# Side-chain changes in a nanobody modelled against a MarR family regulator

The target was a MarR family transcriptional regulator from Actinomycetes, possibly one domain of the full protein. Its binding site was mostly helical and combined hydrophobic side chains with several acidic ones. The binder was a 125-residue nanobody (VHH). All structures and binding effects described here were computed, not measured.

Target sequence: MAGTEDTRTRRRVTGELKRRFRDVNNQIALLSHHVSARVELRDIDLDCLDFLAQHGPASPSALARRVGVHPATMTGVVDRLEKGGWIQRERDADDRRAVVLSVRREAIGEVFRHYDGMNSQLDAVCDAYSPAELALISGFLERTADAGRRAVAEFSEGD

Starting nanobody: QVQLQESGGGLVQAGGSLRLSCAASGRTDRIYIIGWFRQAPGKEREFVAAIMWNYDYAKYVDSVKGRFTISRDNSKNTVYLEMNSLKPEDTAVYYCGADTYYGGFSYRARSYDYWGQGTQVTVSS

Co-folded model of the target and the binder:
């Protein structure tokens, strides 16, 4: 029966996809950890630095909320990033009494360096696929990220 | 979505100057980098200069360093390309593109998701 064979095939391919997805997560985490070690930052420090590079300047409180860390932890993060020459404090353009954290101009190239290799590898992988295939893969990744957000929300009951 | 509109092209004599503008609208919160590319007849679109949307960090192709300056005015959602000491070799259609992917500084046109229609720059001898 086509239904029984299709069910087994679907189960096997689904299992393979889940395993491959976990392997990708493990490799990305390993890369980030190696970068953190080489630049003498903790993993959370690198996460905060990446957020500032991606989204632009942010207050310490906004950064803490977006990364998901306690304000007391953020003090240590800011201190290490500032001492390391990665970030600086600036006055907020809209409220000159407020302070925002920004990536230092001298450090931006180094921030990009840990992504350049991976970005080049991803470009090469994507070159093997048609636009329609890339759209399909992109849709899968989007839905998977949504599932991850829902799973995380279950730990934060009352959100 | 992101929409981009170039302006400021024209005809200028060698040694002259032009200022191109790239006005962005729509989901400008998604923009990571604005880049200028140019395409001469029979050639591929080539990188000229790019600037991060949220930081004063810019890169240039070697042939325009010292002559071209890219800048941004985020209050107007606009990126400028100030072109000085223009040469006949600078003649091309100039395009601005938006890269909405955070992953490094891209020099390749394929990394840019959104494009304007282009503006012609012609430098006569």
């Amino acid at each position: 029966m086509a239904g029984t064979e299709d069910t087994r095939t679907r189960r096997r391919v689904t299992g393979e996809l889940k395993r491959r997805f976990r392997d990708v997560n493990n490799q990305i985490a390993l890369l980030s950890h190696h970068v953190s070690a080489r630049v003498e930052l903790r993993d959370i420090d690198l996460d905060c630095l990446d957020f500032l590079a991606q989204h632009g300047p942010a207050s310490p409180s906004a950064l803490a909320r977006r990364v998901g860390v306690h304000p007391a932890t953020m003090t240590g993060v800011v201190d290490r990033l500032e001492k390391g020459g990665w970030i600086q404090r600036e006055r907020d353009a809209d409220d000159r009494r407020a302070v925002v954290l920004s990536v230092r101009r001298e450090a931006i190239g180094e921030v990009f360096r840990h992504y350049d290799g991976m970005n080049s590898q991803l470009d090469a992988v994507c070159d093997a696929y048609s636009p329609a295939e890339l759209a399909l893969i992109s849709g899968f990744l989007e839905r998977t990220a949504d599932a991850g957000r829902r799973a995380v929300a279950e730990f934060s009951e009352g959100d | 979505q992101v929409q981009l509109q170039e302006s400021g092209g024209g005809l200028v004599q060698a040694g002259g100057s032009l200022r191109l503008s790239c006005a962005a609208s729509g989901r400008t919160d998604r923009i990571y980098i604005i880049g200028w590319f140019r395409q001469a007849p029979g050639k591929e679109r080539e990188f000229v200069a790019a600037i991060m949307w949220n930081y004063d960090y810019a890169k240039y192709v070697d042939s325009v360093k010292g002559r071209f300056t890219i800048s941004r005015d985020n209050s107007k959602n606009t990126v400028y390309l100030e072109m000085n000491s223009l040469k006949p070799e600078d003649t091309a259609v100039y395009y601005c593109g938006a890269d909405t992917y955070y992953g490094g500084f891209s020099y390749r046109a394929r990394s840019y998701d959104y494009w304007g229609q282009g503006t012609q720059v012609t430098v006569s001898s």

Residues were numbered sequentially along each chain, without an antibody numbering scheme. In the starting model, the binder's CDR2 loop covered target Ile108 and Phe112 and formed a salt bridge to target Arg105. CDR3 reached from target Ala53 and Gln54 across Phe112 to Asp123 and Asp127. Each step altered the nanobody and was compared with the reference, the best design up to that point.

## Step 1. Tyr55Gly

Tyr55Gly, in CDR2, gave a much poorer predicted binder. The tyrosine had hydrogen-bonded to the backbone of target Leu52 and packed against Leu52, Ala53, Gly56, Pro57, Ser102, Val103 and Ile108. Without it, no reliable complex was modelled, suggesting that the starting design depended on this ring as an anchor.

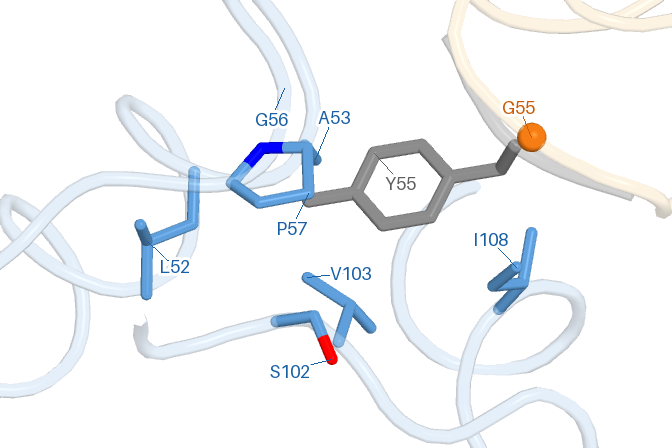
Tyr55Gly overlaid on the earlier pose near target Leu52, Pro57 and Ile108, with the old side chain gray, the new residue orange and target residues blue. In every panel, a dashed line is a polar contact in that particular model; only those that persist from model to model count as bonds in the text.

## Step 2. Tyr32Ser and Tyr101Arg

Tyr32Ser in CDR1 and Tyr101Arg in CDR3 were together computed to be strongly unfavorable. Tyr32 had only grazed target Gln54, while Tyr101 had rested on target Asn119. The variant could not be placed reliably, and the effects of losing the two rings could not be separated.

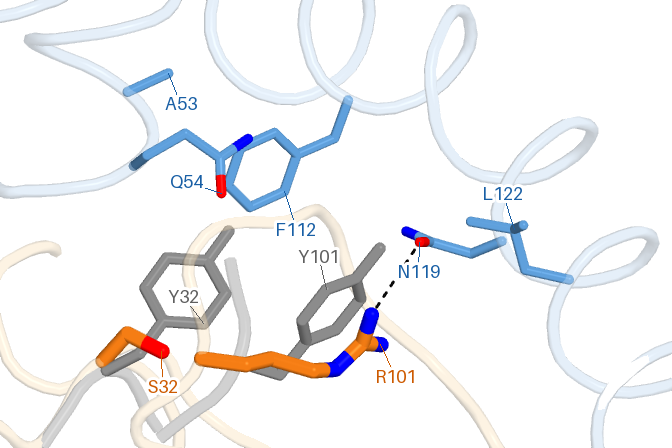
Tyr32Ser and Tyr101Arg with target Gln54, Phe112 and Asn119.

## Step 3. Gly104Lys

Gly104Lys, in CDR3, was predicted to be deleterious. The glycine had lain in light contact with target Phe112, Tyr115 and Asp116. Lysine packed against Phe112 but formed no salt bridge with Asp116, and binder Asn54 gained contact with target His55. The added contacts did not explain the decline, although the loop may have needed glycine's small size or flexibility.

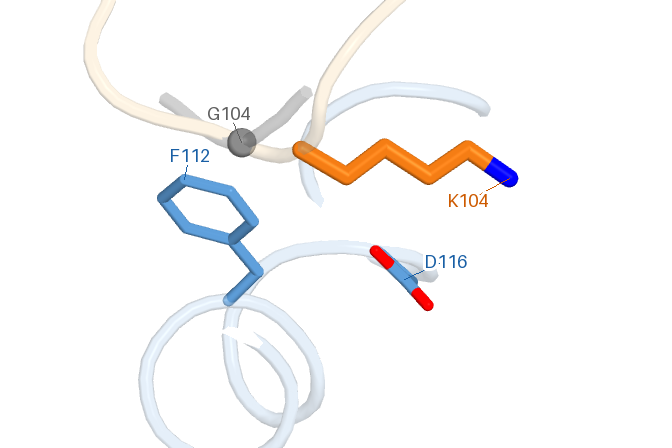
Gly104Lys beside target Phe112 and Asp116.

## Step 4. Tyr102Leu

With Tyr102Leu in CDR3, the modelled interface deteriorated. Leucine kept the tyrosine's packing against target Ala53 and Gln54 but exchanged Tyr115 for Phe112. A branched aliphatic group probably filled this space less well than a flat ring.

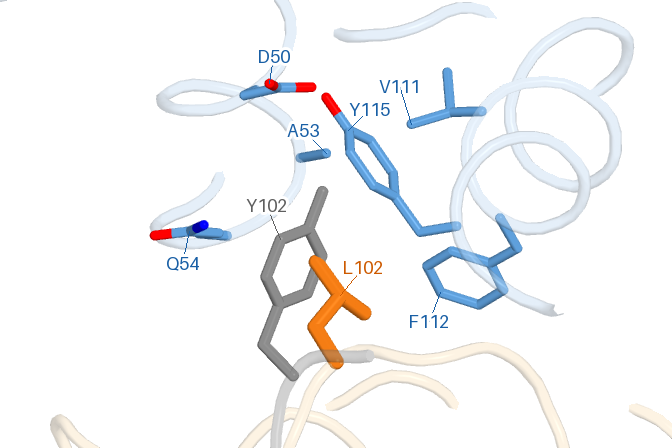
Tyr102Leu among target Ala53, Gln54, Phe112 and Tyr115.

## Step 5. Tyr55Thr

The predicted effect of Tyr55Thr in CDR2 was strongly negative. No dependable binding mode emerged. Threonine retained a hydroxyl group but was presumably too short to reach the backbone of target Leu52 or cover the surrounding patch as tyrosine had.

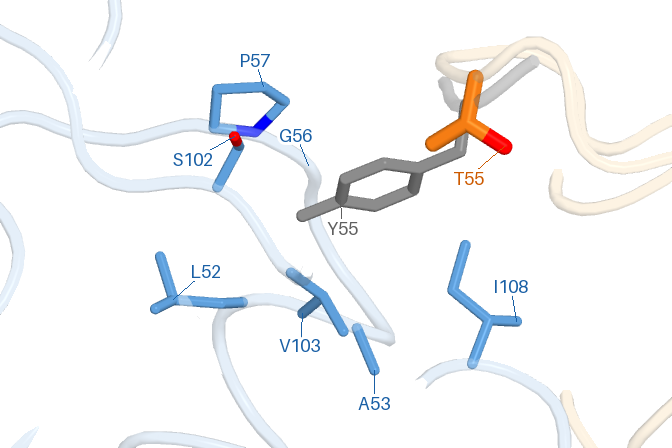
Tyr55Thr superimposed on the earlier pose, with target Leu52, Val103 and Ile108.

## Step 6. Phe105Tyr

Phe105Tyr, in CDR3, produced a poorer predicted binder. Phenylalanine had packed against target Phe112, whereas tyrosine only brushed Asp116, Asn119 and Asp123, and the nanobody shifted. Binder Tyr55 gained target Phe112, binder Asp56 met target Glu106, and binder Tyr57 hydrogen-bonded to target Asp116, but binder Tyr102 lost target Ala53. The added hydroxyl may have been hard to accommodate in the original arrangement.

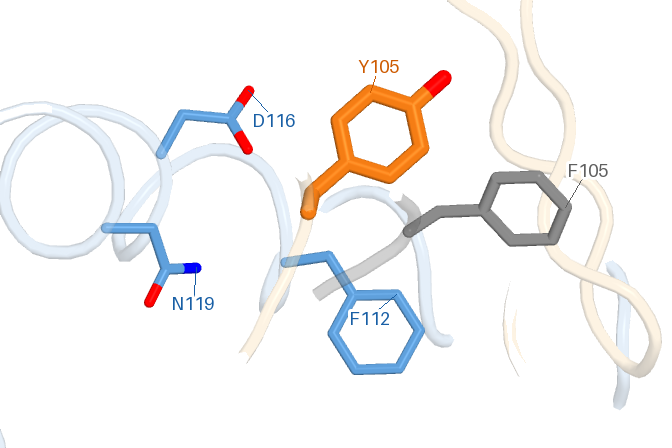
Phe105Tyr with target Phe112, Asp116 and Asn119.

## Step 7. Tyr55Ile and Gly104Phe

Combining Tyr55Ile in CDR2 with Gly104Phe in CDR3 was predicted to be highly deleterious. The pair removed the ring beside target Leu52 and added bulk where glycine had skirted target Phe112, Tyr115 and Asp116. The binder's placement became uncertain, and this step alone could not assign the cause.

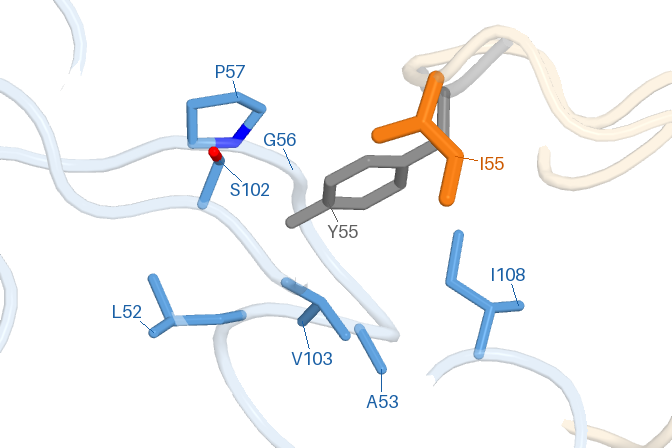
Tyr55Ile laid onto the earlier pose near target Leu52, Ala53 and Ile108.

## Step 8. Tyr55Ile

Tyr55Ile alone was computed to be strongly unfavorable. Again no reliable complex formed in the model, so this change was sufficient to account for the previous outcome. Hydrophobicity apparently could not replace the tyrosine's reach and its hydrogen bond to target Leu52 in this design.

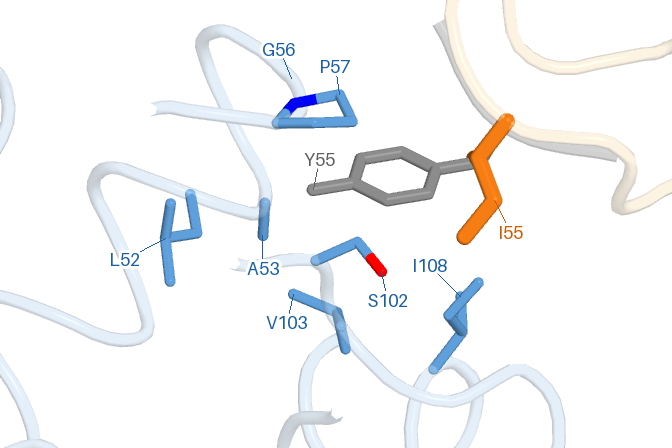
Tyr55Ile on the earlier pose, surrounded by target Leu52, Pro57, Val103 and Ile108.

## Step 9. Tyr32Phe

Tyr32Phe, in CDR1, gave a better predicted binder and became the reference. Marginal contact with target Gln54 turned into packing, perhaps because the ring could settle closer without its hydroxyl. In this new reference, binder Phe105 made backbone hydrogen bonds to target Asp116 and Asn119. Binder Tyr55 lay against target Ala53, Val103, Arg105 and Ile108, without its bond to Leu52.

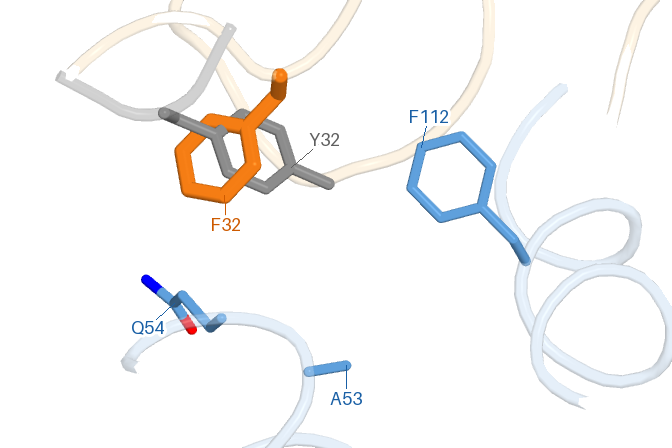
Tyr32Phe next to target Ala53, Gln54 and Phe112.

## Step 10. Ala58Thr and Phe105Tyr

The modelled interface deteriorated sharply with Ala58Thr in CDR2 and Phe105Tyr in CDR3. Neither residue at binder position 58 touched the target consistently. Tyr105 packed against target Phe112 and Asp116 but lost the backbone hydrogen bonds.

Binder Tyr55 gained target Phe112, and the binder's Gly103 backbone bonded to target Asn119. However, binder Phe32, Ile33 and Met52 lost their packing on target Gln54, Phe112 and Ile108, respectively. Step 6 made the tyrosine a plausible cause, though a contribution from Thr58 was not excluded.

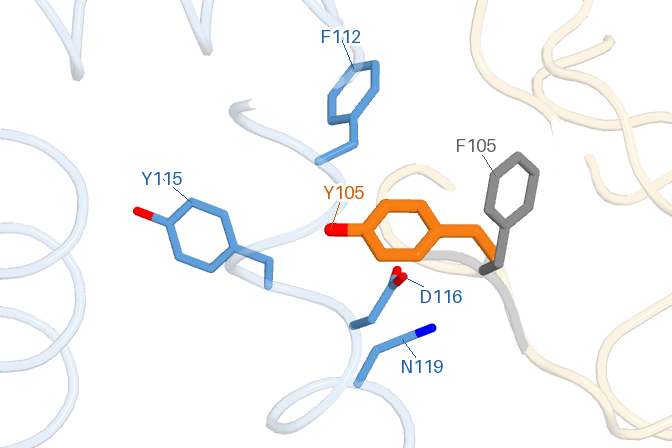
Phe105Tyr with target Phe112, Tyr115, Asp116 and Asn119.

## Step 11. Tyr55Gly and Tyr107Asp

Tyr55Gly in CDR2 with Tyr107Asp in CDR3 had a large negative predicted effect. No well-defined complex was obtained. The pair removed the tyrosine packing around target Val103 and Ile108 and put a carboxylate where Tyr107 had grazed target Asp116. Charge repulsion was possible, but neither change was isolated in this reference.

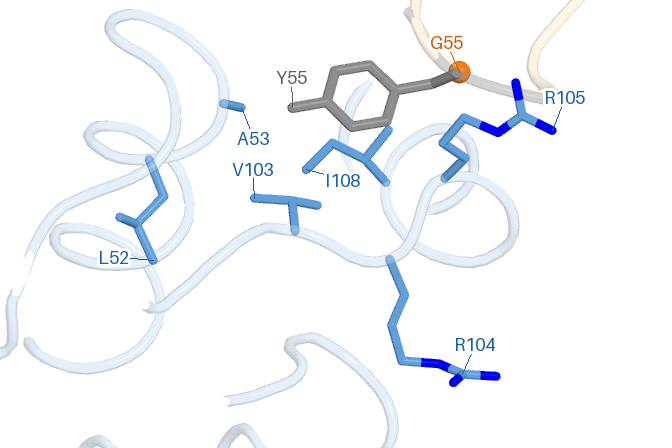
Tyr55Gly near target Ala53, Val103, Arg105 and Ile108.

## Step 12. Phe105Ile and Tyr107Thr

Phe105Ile and Tyr107Thr, both in CDR3, were jointly predicted to be beneficial and were carried forward. Ile105 kept the backbone hydrogen bond to target Asp116 but not that to Asn119. Thr107 made no persistent contact, while binder Tyr57 gained packing on target Asp116. Smaller side chains may have let the loops settle against the helix, but neither change could be credited individually.

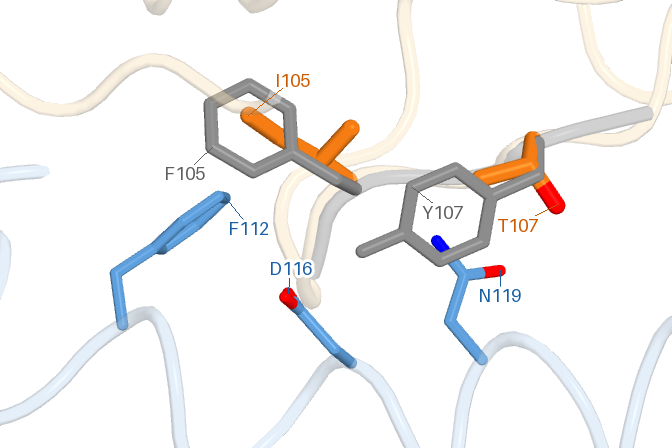
Phe105Ile and Tyr107Thr with target Phe112, Asp116 and Asn119.

## Step 13. Tyr55Gly

When Tyr55Gly was made in CDR2 of the updated reference, the modelled interface improved, and the change was retained. Tyrosine had hydrogen-bonded to the backbone of target Ala53 and packed against Ala53, Val103, Arg105 and Ile108. Glycine only skimmed the last two. Binder Tyr102 gained packing on target Asp50, while binder Asp56 lost packing on target Arg105 but also escaped a like-charge approach to Glu106.

The same change had been strongly unfavorable in step 1. The intervening changes may have made the anchor dispensable, so that its removal could relieve repulsion and let CDR3 fit better.

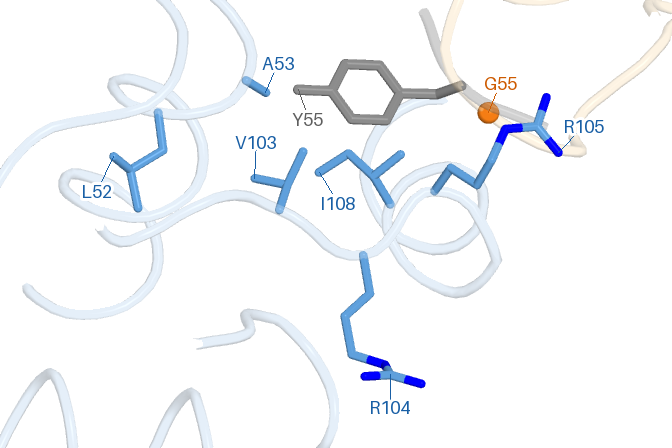
Tyr55Gly with target Ala53, Val103, Arg105 and Ile108.

## Step 14. Gly103Glu and Ser106Ile

Gly103Glu with Ser106Ile, both in CDR3, yielded a far poorer predicted binder. Gly103 had lightly touched target Phe112, Tyr115, Asp116 and Asn119, and Ser106 had hydrogen-bonded to target Asp123. The variant had no reliable placement. Either an acid crowded against an acidic helix or the loss of the serine hydroxyl could have been responsible.

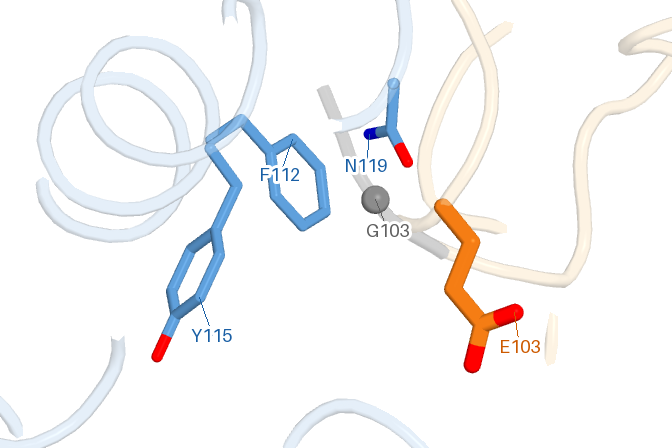
Gly103Glu beside target Phe112, Tyr115 and Asn119.

## Step 15. Tyr102Trp

Tyr102Trp, in CDR3, was predicted to be about neutral and was not adopted. Tryptophan preserved packing against target Asp50, Ala53, Gln54 and Phe112 and added Ile108 and Tyr115, but lost the tyrosine's hydrogen bond to Asp50. Broader packing may have offset the missing polar interaction.

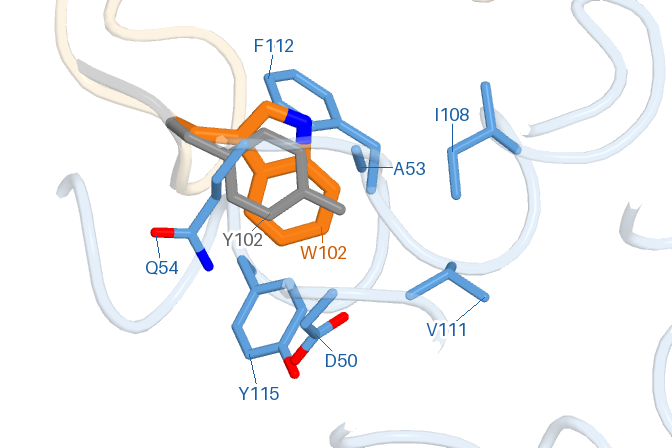
Tyr102Trp among target Asp50, Gln54, Ile108, Phe112 and Tyr115.

## Step 16. Ser106Trp

Ser106Trp, in CDR3, was computed to be highly unfavorable. The serine that had hydrogen-bonded to target Asp123 gave way to a bulky ring, and no dependable complex was found. Together with step 14, this suggested a need for a small polar side chain here.

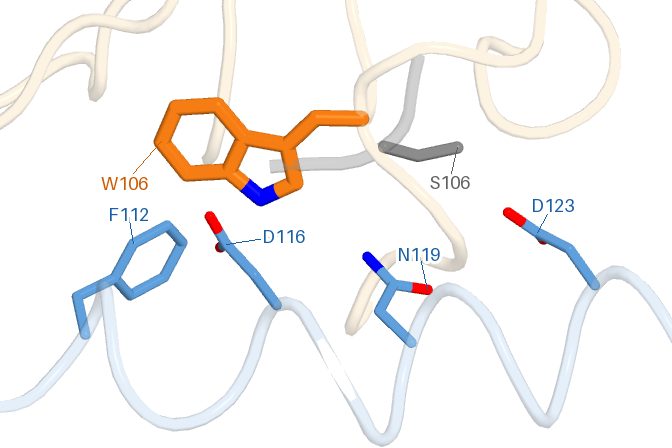
Ser106Trp overlaid on the earlier pose, with target Asp116, Asn119 and Asp123.

## Step 17. Ile105Tyr

For Ile105Tyr in CDR3, the predicted effect was strongly negative. Isoleucine had made a backbone hydrogen bond to target Asp116, whereas the tyrosine variant could not be positioned reliably. As in steps 6 and 10, the longer, hydroxyl-bearing ring may have disturbed the loop's fit against the helix.

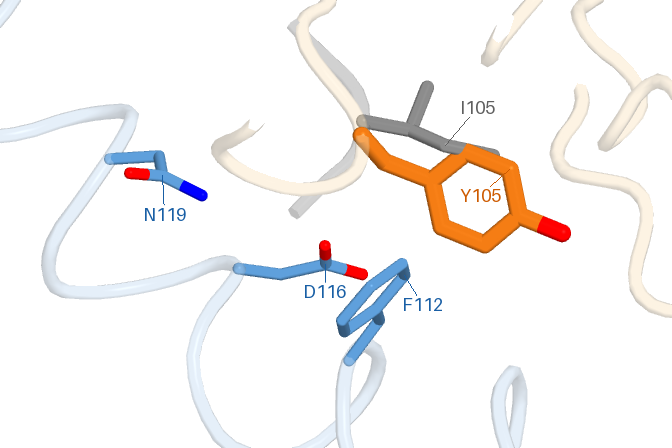
Ile105Tyr near target Phe112, Asp116 and Asn119.

## The final design and what the target favored

The best design came from step 13 and carried Tyr32Phe, Tyr55Gly, Phe105Ile and Tyr107Thr. It was a far better predicted binder than the starting nanobody, and its interface was modelled with confidence.

Final nanobody: QVQLQESGGGLVQAGGSLRLSCAASGRTDRIFIIGWFRQAPGKEREFVAAIMWNGDYAKYVDSVKGRFTISRDNSKNTVYLEMNSLKPEDTAVYYCGADTYYGGISTRARSYDYWGQGTQVTVSS

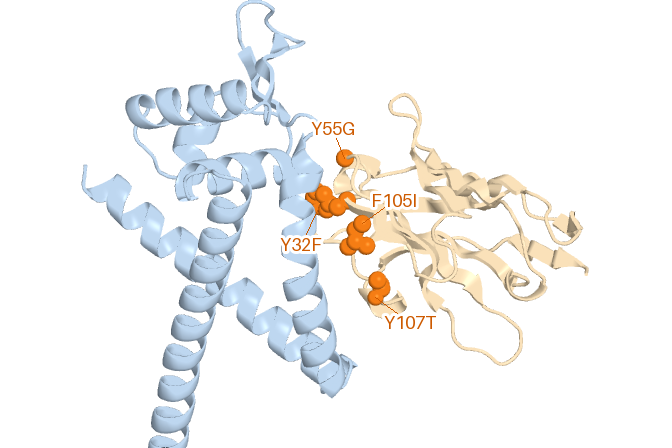
The whole final complex, with the target pale blue, the binder pale orange and side chains differing from the start as orange spheres.

The predictions favored hydrophobic cover over target Phe112, supplied by binder Ile33, Met52, Tyr57 and Tyr102, with Met52 also reaching target Ile108. Phenylalanine was preferred to tyrosine at binder position 32, against target Gln54. Position 102 favored an aromatic ring, with tyrosine also hydrogen-bonding to target Asp50.

Polar partners lined the target's acidic helix. Target Asp116 bonded to binder Tyr57, Lys59 and the Ile105 backbone, and target Asn119 met binder Tyr101 and the Gly104 backbone. Target Asp123 hydrogen-bonded to binder Ser106 and Ser111, while target Asp127 formed salt bridges with binder Arg108 and Arg110. Binder Asp56 and framework Asn74 engaged target Arg105. Most of these binder positions were never varied, so their roles rested on the model alone.

Within CDR3, the predictions favored keeping glycine at 103 and 104, serine at 106, and the Ile105 and Thr107 pair. They argued against lysine at 104, tyrosine at 105, bulk at 106 and, less certainly, acids at 103 or 107. Binder position 55 depended on context: the starting design needed its tyrosine, and glycine was favored only once the CDR1 and CDR3 changes were in place.